# Side-chain changes in a minibinder against a Deinococcus DUF302 protein

The target was a DUF302 domain-containing protein from Deinococcus.

Target sequence: MSKFPTLLSAATLAAALTANLGLASAGGAAPVASGLISLPSTYSVGETLDRVTSAAAALDFGVAARINHAQAAQKVGLELRPTEVLLVGNPKGGTTLMQCAQTVAIDLPVKFLSYQDAAGQVWLTYNDLAYLMSRHNAVGCNEAFAKAGGALKMIAMNALK

Starting minibinder sequence: VLFDREELDEFFDYFKEDLGDDSEDFQDFARYFRFLRDELDDDDDDEDLLEEMYRAIKAFIAI

This is the structural model for those sequences.
């Protein structure tokens, strides 16, 4: 006959959940967790993408399509703040990326989004090529994706001057 | 010129962060870009040098 009460000390685990959200600076480009790069524009949505068209041409990127989502919304009786997407690329650059990971084709031609947010700020937004490289598991192609990312950065900075 | 020295430095730093010492092609480009950059006077934006730095970046990103 021996009863020893075993006292289990309840370990209090205070789980401090810290959500580290990326801070978007009003004056600078920052990769966000979604794999998007967003830059503020001082131009209208339409003018922003007109300027992207000109900047893209300087690097031999052609326009494949331009999609006006706000206009499409209006045609079906829905409201959407100004929202347009410009598809640009060149076959040499695009083929190089697809040779690395063929599934990249679902994300090509590259897309420049311009939209006006609820506060009235216009944005120019595009996919981070490092994100696309990771999404498609494009191992061994860091230089090709970096060069493509540099080209998009150059187009965006030129367009926003 | 299309880009000033600060913008051209930003492009260079972008590639340096992604590629660093792992790309011989980047290292060749970096030597030439730094050579041009060292020729700039701090208070004088030599437009021919800035344009050549821009062309060096364009040649590096060309596929």
């Amino acid at each position: 006959m021996s009863k020893f009460p075993t006292l289990l000390s309840a370990a209090t685990l205070a789980a401090a959940l810290t959500a580290n959200l990326g801070l978007a600076s009003a004056g600078g480009a920052a990769p966000v967790a979604s794999g998007l790069i967003s830059l503020p524009s001082t131009y209208s949505v339409g003018e922003t993408l007109d300027r992207v068209t000109s900047a893209a041409a300087a690097l031999d990127f052609g326009v494949a399509a331009r999609i006006n989502h706000a206009q499409a919304a209006q045609k079906v009786g829905l409201e959407l703040r100004p929202t347009e997407v410009l598809l640009v690329g060149n076959p040499k650059g695009g083929t190089t990326l697809m040779q690395c990971a063929q599934t990249v084709a679902i994300d090509l031609p590259v897309k420049f989004l311009s939209y006006q947010d609820a506060a009235g700020q216009v944005w120019l937004t595009y996919n981070d090529l490092a994100y696309l490289m990771s999404r498609h598991n494009a191992v061994g192609c860091n230089e090709a994706f970096a060069k493509a990312g540099g080209a998009l950065k150059m187009i965006a900075m030129n367009a926003l001057k | 010129v299309l880009f000033d020295r600060e913008e051209l430095d930003e492009f260079f730093d972008y590639f340096k962060e992604d590629l660093g010492d792992d790309s011989e092609d980047f290292q060749d480009f970096a030597r030439y870009f730094r050579f041009l950059r060292d020729e700039l006077d701090d208070d004088d934006d030599d437009e021919d040098l800035l344009e050549e730095m821009y062309r060096a970046i364009k040649a590096f990103i060309a596929i």

All structures and changes in binding described here were computed, and none was measured.

## Step 1: D18E and A62L

Together, D18E and A62L were predicted to improve binding, and the variant became the parent. In the binder's first helix, Asp18 had only grazed target Asn142 and Ala146, whereas Glu18 made a backbone hydrogen bond to Asn142. In the third helix, Leu62 formed one to target Lys92, where alanine had made no lasting contact. Binder Tyr14 also gained hydrogen bonds to the target backbone at Ala146 and Gly150, suggesting a better-seated helix.

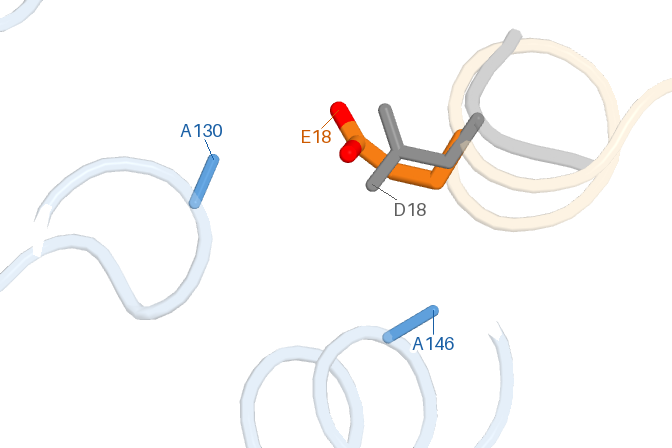
The D18E change near target Ala130 and Ala146, with the old side chain in gray, the new one in orange and target residues in blue. The close-ups each come from a single predicted structure, whose polar contacts are dashed; only those that persist from model to model count as bonds in the text.

## Step 2: Y54L and I61Q

Y54L and I61Q, both in the third helix, were predicted to impair binding severely and were discarded. Binder Tyr54 and Ile61 had both rested against target Met154. Leu54 scarcely reached it, and Gln61 retained only target Ala151. A smaller side chain and a more polar one probably left this hydrophobic patch poorly covered.

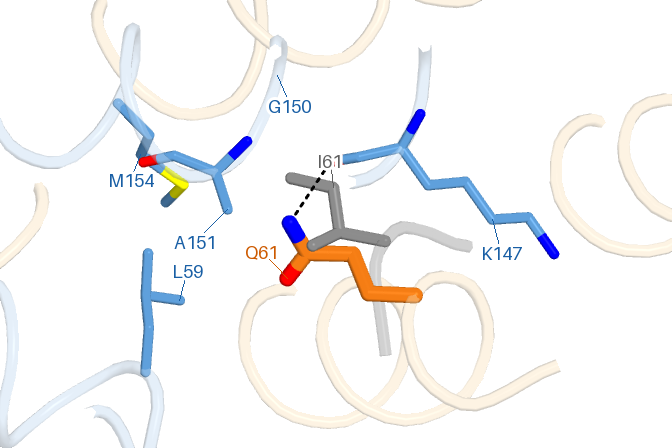
The I61Q change among target Leu59, Lys147, Gly150, Ala151 and Met154.

## Step 3: L2E, F3Q, F11I and F15W

The combination of L2E, F3Q, F11I and F15W was predicted to impair binding greatly, and the parent stayed. No reliable bound structure emerged. In the parent, binder Leu2 and Phe3 had lain against target Asn158, Phe3 and Phe11 against Met154 and Met157, and Phe15 against Lys147 and Gly150. Making the N-terminal loop polar while reshaping the first helix may have disrupted too much packing at once.

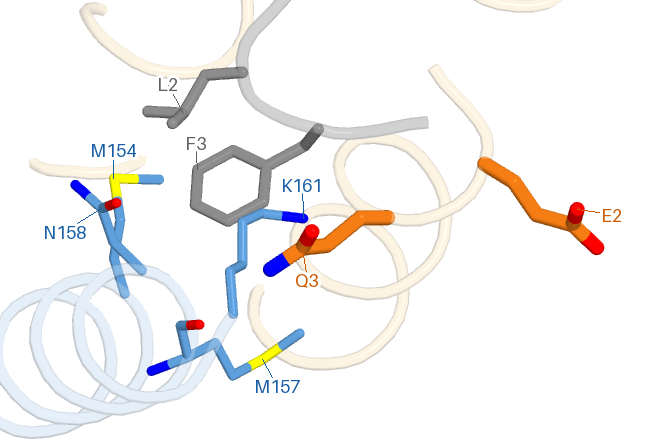
F3Q and L2E, overlaid on the parent's pose, beside target Met154, Met157, Asn158 and Lys161.

## Step 4: F11M and I63A

With F11M and I63A, binding was predicted to improve, and both were carried forward. Binder Met11 preserved phenylalanine's contacts with target Lys153, Met154 and Met157 and added Gly150, as a flexible nonpolar chain might when following a helix surface. At the binder's C terminus, Ala63 only brushed target Lys92 and Lys147, as isoleucine had. Neither change could be credited alone.

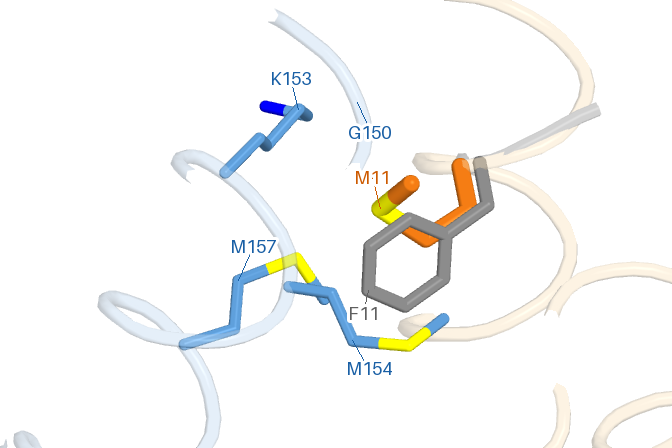
The F11M change against target Gly150, Lys153, Met154 and Met157.

## Step 5: E7H, E10K, Y14V and F15Y

E7H, E10K, Y14V and F15Y, all in the first helix, were predicted to impair binding sharply and were rejected. The variant could not be placed on the target with confidence. Binder Glu7 and Glu10 had formed salt bridges with target Lys161 and Lys153, respectively, so Lys10 presumably replaced attraction with repulsion. Valine lacked the hydrogen-bonding group of binder Tyr14, while Tyr15 added a hydroxyl to a ring that had lain on target Ala146, Lys147 and Gly150.

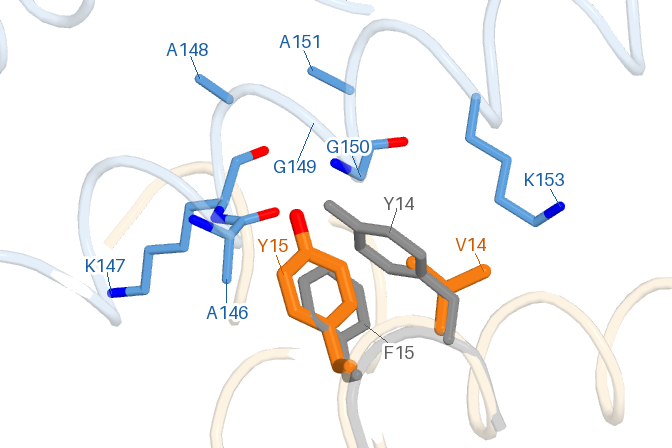
Y14V and F15Y, overlaid on the parent's pose, beside target residues Ala146 to Ala151 and Lys153.

## Step 6: D9Q and D46N

D9Q and D46N were predicted to leave binding essentially unchanged and were not retained. Neither binder position, one in the first helix and one in a loop, touched the target consistently before or after. Removing these charges away from the interface apparently mattered little.

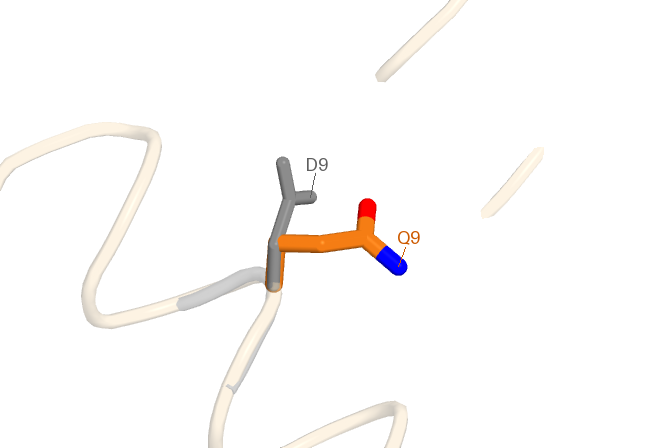
The D9Q change, with no target residue close enough to be drawn.

## Step 7: S23D and Y54T

Little difference in binding was predicted for S23D with Y54T, so the parent remained. Binder loop residue Ser23 had hydrogen-bonded to target Glu143, and aspartate instead put a like charge beside it. Binder Thr54 largely lost tyrosine's contact with target Met154, although binder Lys58 now packed there, perhaps compensating. The tolerance of a smaller residue at 54 hinted that Gln61 had been the costlier change in step 2.

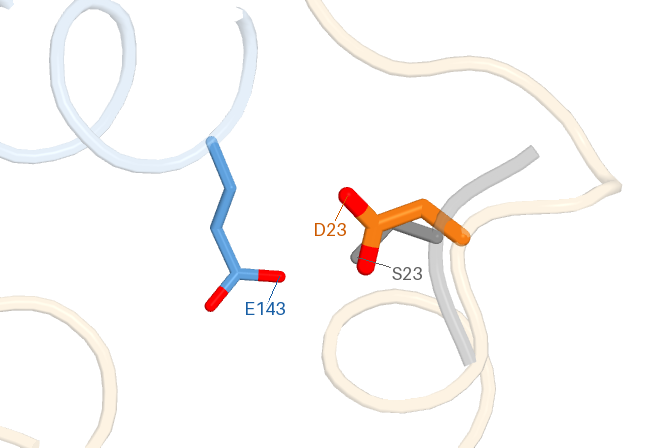
The S23D change next to target Glu143.

## Step 8: E7M and E10Y

The pair E7M and E10Y was predicted to impair binding and was set aside. Both new binder residues packed against target Met157, and Met7 also reached Met154, but the glutamates' salt bridges to target Lys161 and Lys153 disappeared. Binder Leu2 lost its contacts too. Nonpolar packing seemed a poor exchange for charge pairing here, even though binder Asp4 took up a salt bridge with Lys161.

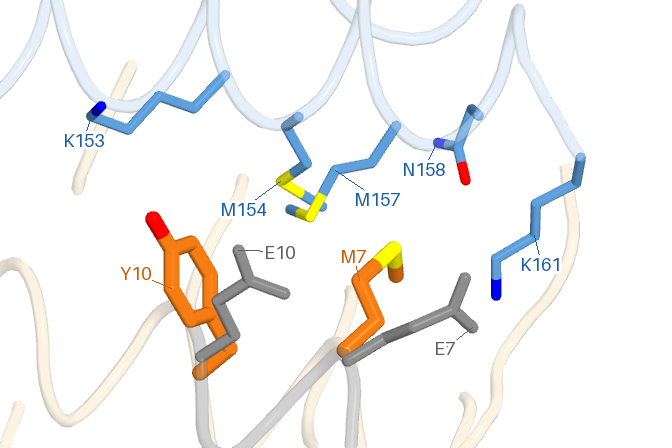
E7M and E10Y facing target Lys153, Met154, Met157, Asn158 and Lys161.

## Step 9: F3L and M11E

Introducing F3L and M11E was predicted to impair binding, and neither was kept. Binder Leu3 maintained most of phenylalanine's contacts but no longer reached target Lys161. Binder Glu11 lost methionine's contact with target Lys153 and formed no salt bridge to it. It remained against target Gly150, Met154 and Met157, where partly burying a charge was probably costly.

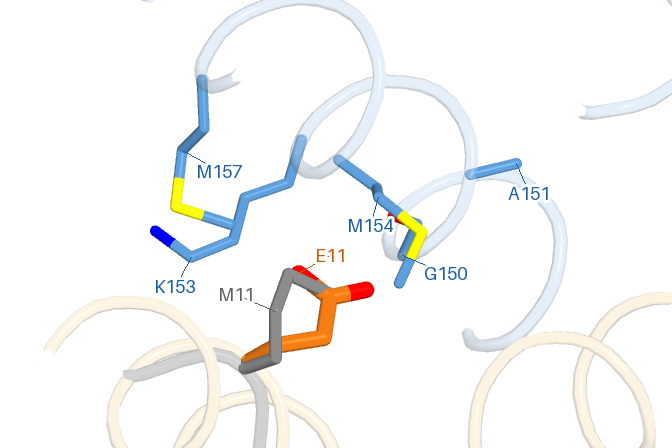
The M11E change near target Gly150, Ala151, Lys153, Met154 and Met157.

## Step 10: Y14L and I61Y

Y14L and I61Y were predicted to impair binding markedly, leaving the parent in place. The modelled complex was too uncertain for contacts to be assigned. Leucine could not reproduce the hydrogen bonds from binder Tyr14 to the target backbone, and tyrosine may have been too bulky where binder Ile61 had fitted against target Ala151 and Met154.

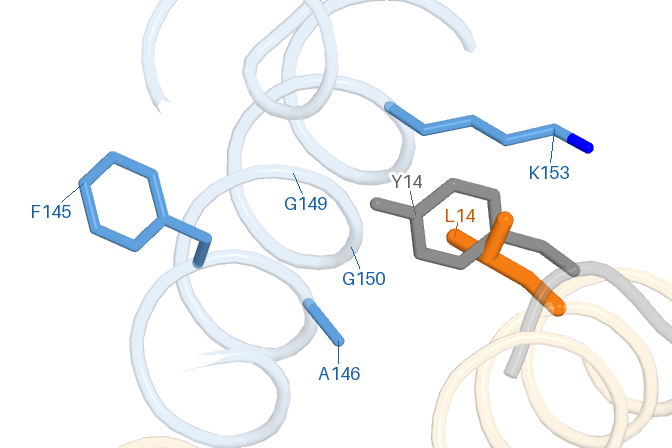
The Y14L change beside target Phe145, Ala146, Gly149, Gly150 and Lys153.

## Step 11: L2E, F3M, E7W and F60E

When L2E, F3M, E7W and F60E were combined, they were predicted to impair binding heavily, and the variant was dropped. Binder Trp7 spread across target Met154, Met157, Asn158 and Lys161 and hydrogen-bonded to Asn158, but gave up glutamate's salt bridge. It may have displaced the binder's N-terminal loop, since Glu2 hardly met the target and Met3 made no stable contact. In the third helix, Glu60 lost phenylalanine's packing and backbone hydrogen bond with target Lys147, despite its complementary charge.

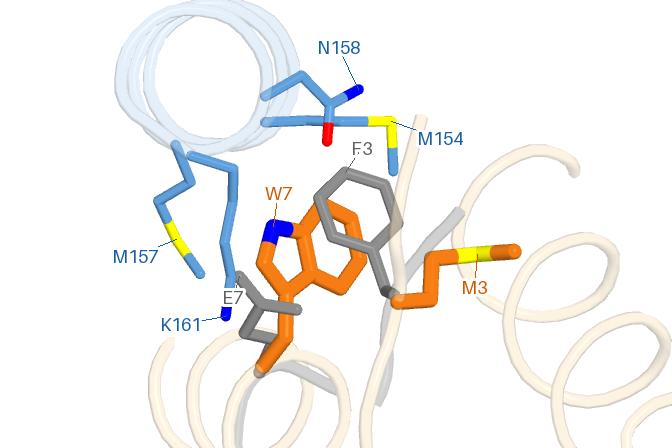
E7W and F3M near target Met154, Met157, Asn158 and Lys161.

## Step 12: L2Y and Y14V

L2Y with Y14V was predicted to impair binding substantially and was not adopted. Binder Tyr2 kept the backbone hydrogen bond to target Lys161 but lost leucine's packing on Asn158. Binder Val14 touched only target Lys153, forfeiting tyrosine's hydrogen bonds and its cover of Gly149 and Gly150. Glycines leave a helix backbone exposed, which plausibly suited a flat ring with a hydroxyl better than a short, branched chain.

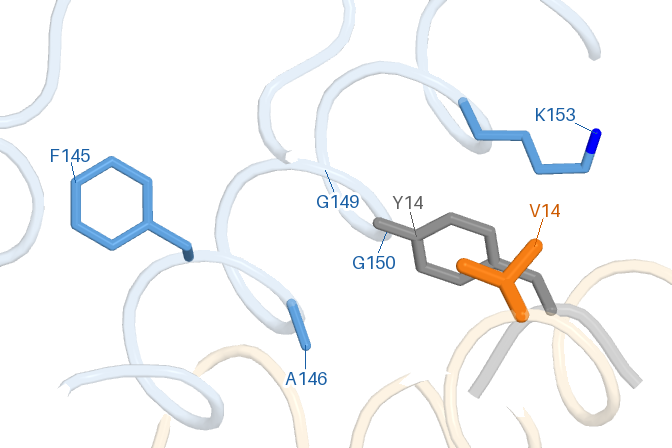
The Y14V change beside target Phe145, Ala146, Gly149, Gly150 and Lys153.

## Step 13: Y14L and S23G

Binding was predicted to be strongly impaired by Y14L and S23G, and the parent was retained. Binder Leu14, like valine, contacted only target Lys153, while Gly23 lost serine's hydrogen bond to target Glu143. Because that bond had also been lost in step 7 without an overall penalty, the missing tyrosine was the likelier cause.

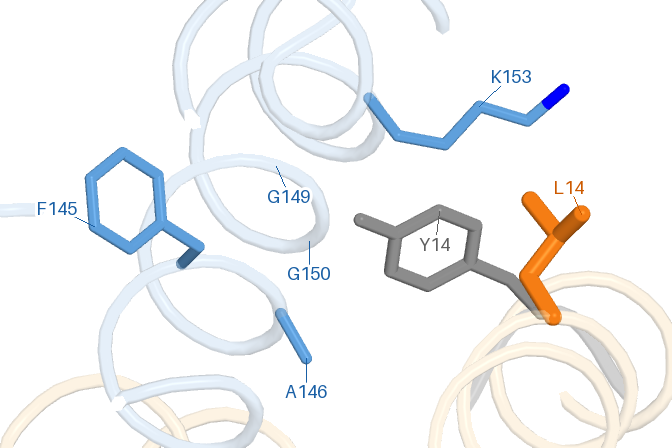
The Y14L change, shown with target Phe145, Ala146, Gly149, Gly150 and Lys153.

## Step 14: E6D and M11F

E6D and M11F were predicted to have no appreciable effect on binding and were not carried forward. Binder position 6 stayed clear of the target. Restoring binder Phe11 removed the contact with target Gly150 but preserved those with Lys153, Met154 and Met157. Either hydrophobic residue thus appeared adequate, casting doubt on methionine as the source of the gain in step 4.

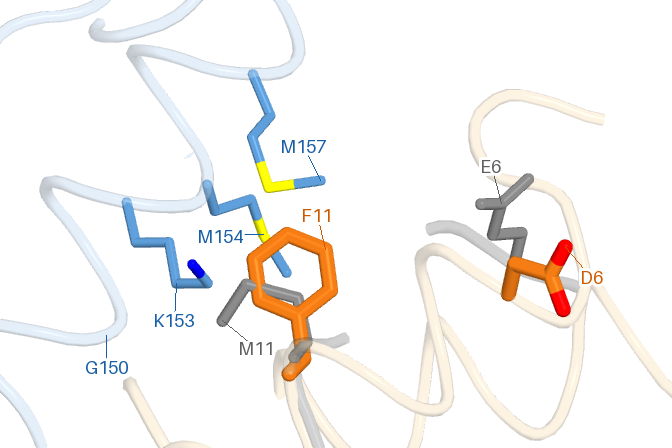
M11F and E6D, shown with target Gly150, Lys153, Met154 and Met157.

## Step 15: F3M, L19I, I57V and L62W

F3M, L19I, I57V and L62W were jointly predicted to improve binding, giving a new parent. Binder Trp62 kept the backbone hydrogen bond to target Lys92, packed against target Phe61, Asn90 and Gly93, and hydrogen-bonded to the backbone of target Leu59. Binder Met3 retained only target Met154, Ile19 lost target Asn142 while keeping Glu143 and Ala146, and Val57 still touched Met154. The large indole's reach into the target's loops was the most plausible source of the gain, although it was never tested alone.

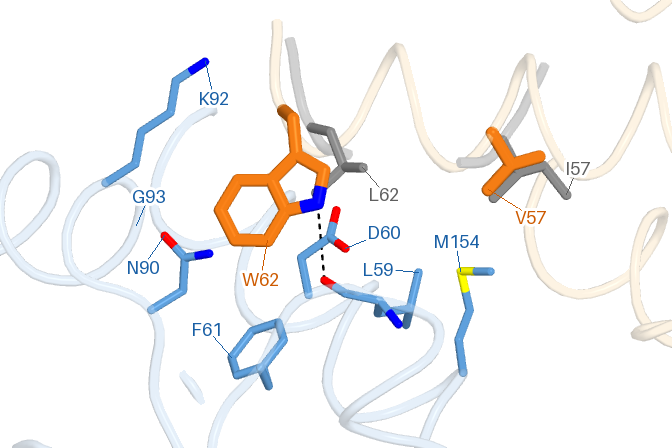
L62W and I57V among target Leu59, Asp60, Phe61, Asn90, Lys92, Gly93 and Met154.

## Step 16: M3R and F15G

M3R and F15G were predicted to impair binding severely and were discarded. No dependable binding mode was found. Binder Met3 had contacted target Met154, and arginine would bring a positive charge to this nonpolar spot near target Lys161. Glycine removed the ring of binder Phe15 from target Gly150 and may also have destabilized the first helix.

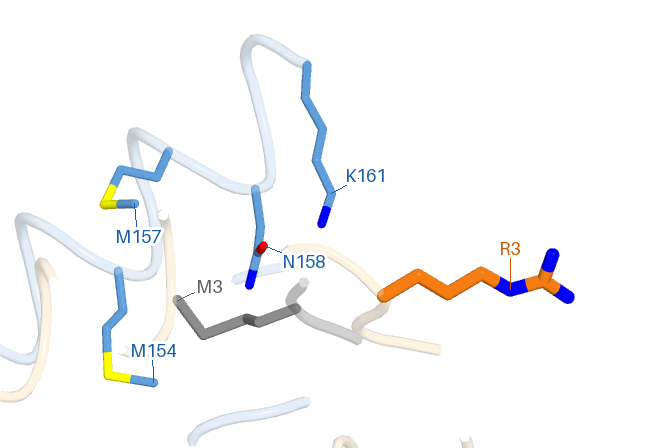
M3R, overlaid on the parent's pose, near target Met154, Met157, Asn158 and Lys161.

## The resulting design

The best design came from step 15 and combined the changes of steps 1, 4 and 15. It was predicted to bind far better than the starting minibinder, with a confidently modelled interface.

Final sequence: VLMDREELDEMFDYFKEEIGDDSEDFQDFARYFRFLRDELDDDDDDEDLLEEMYRAVKAFIWA

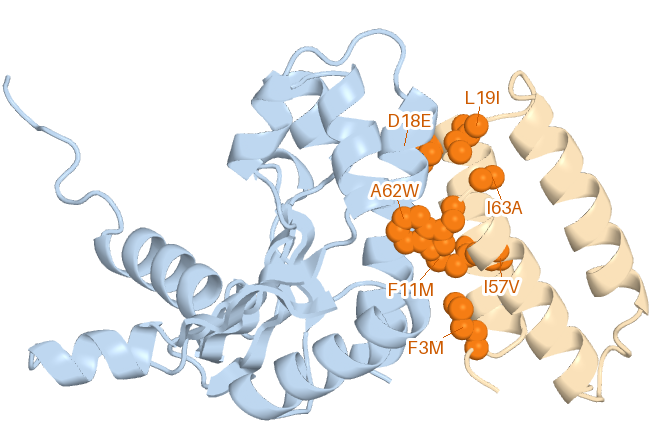
The whole final complex, with the target in pale blue, the binder in pale orange and side chains that differ from the start as orange spheres.

## What the predictions favored

The predictions favored a binder whose first and third helices covered the target helix running from Asn142 to Asn158. Target Gly149 and Gly150 appeared best served by binder Tyr14, with its flat ring and hydrogen-bonding hydroxyl, alongside Phe15. The nonpolar surface around target Ala151 and Met154 suited methionine or phenylalanine at binder positions 3 and 11, isoleucine or valine at 57, and isoleucine at 61. At the edges, the favored designs paired binder Glu7 and Glu10 with target Lys161 and Lys153, kept binder Leu2 and Phe60, and extended Trp62 toward target Phe61, Asn90 and Gly93.

Predicted binding suffered in every variant that replaced Tyr14, Phe15 or Ile61, removed the Glu7 salt bridge, or put a charge at binder position 2, 3, 11 or 60. Changes at binder positions 6, 9 and 46, away from the interface, made little difference. Since every step combined changes, these preferences remained inferences, with the most consistent support for keeping Tyr14.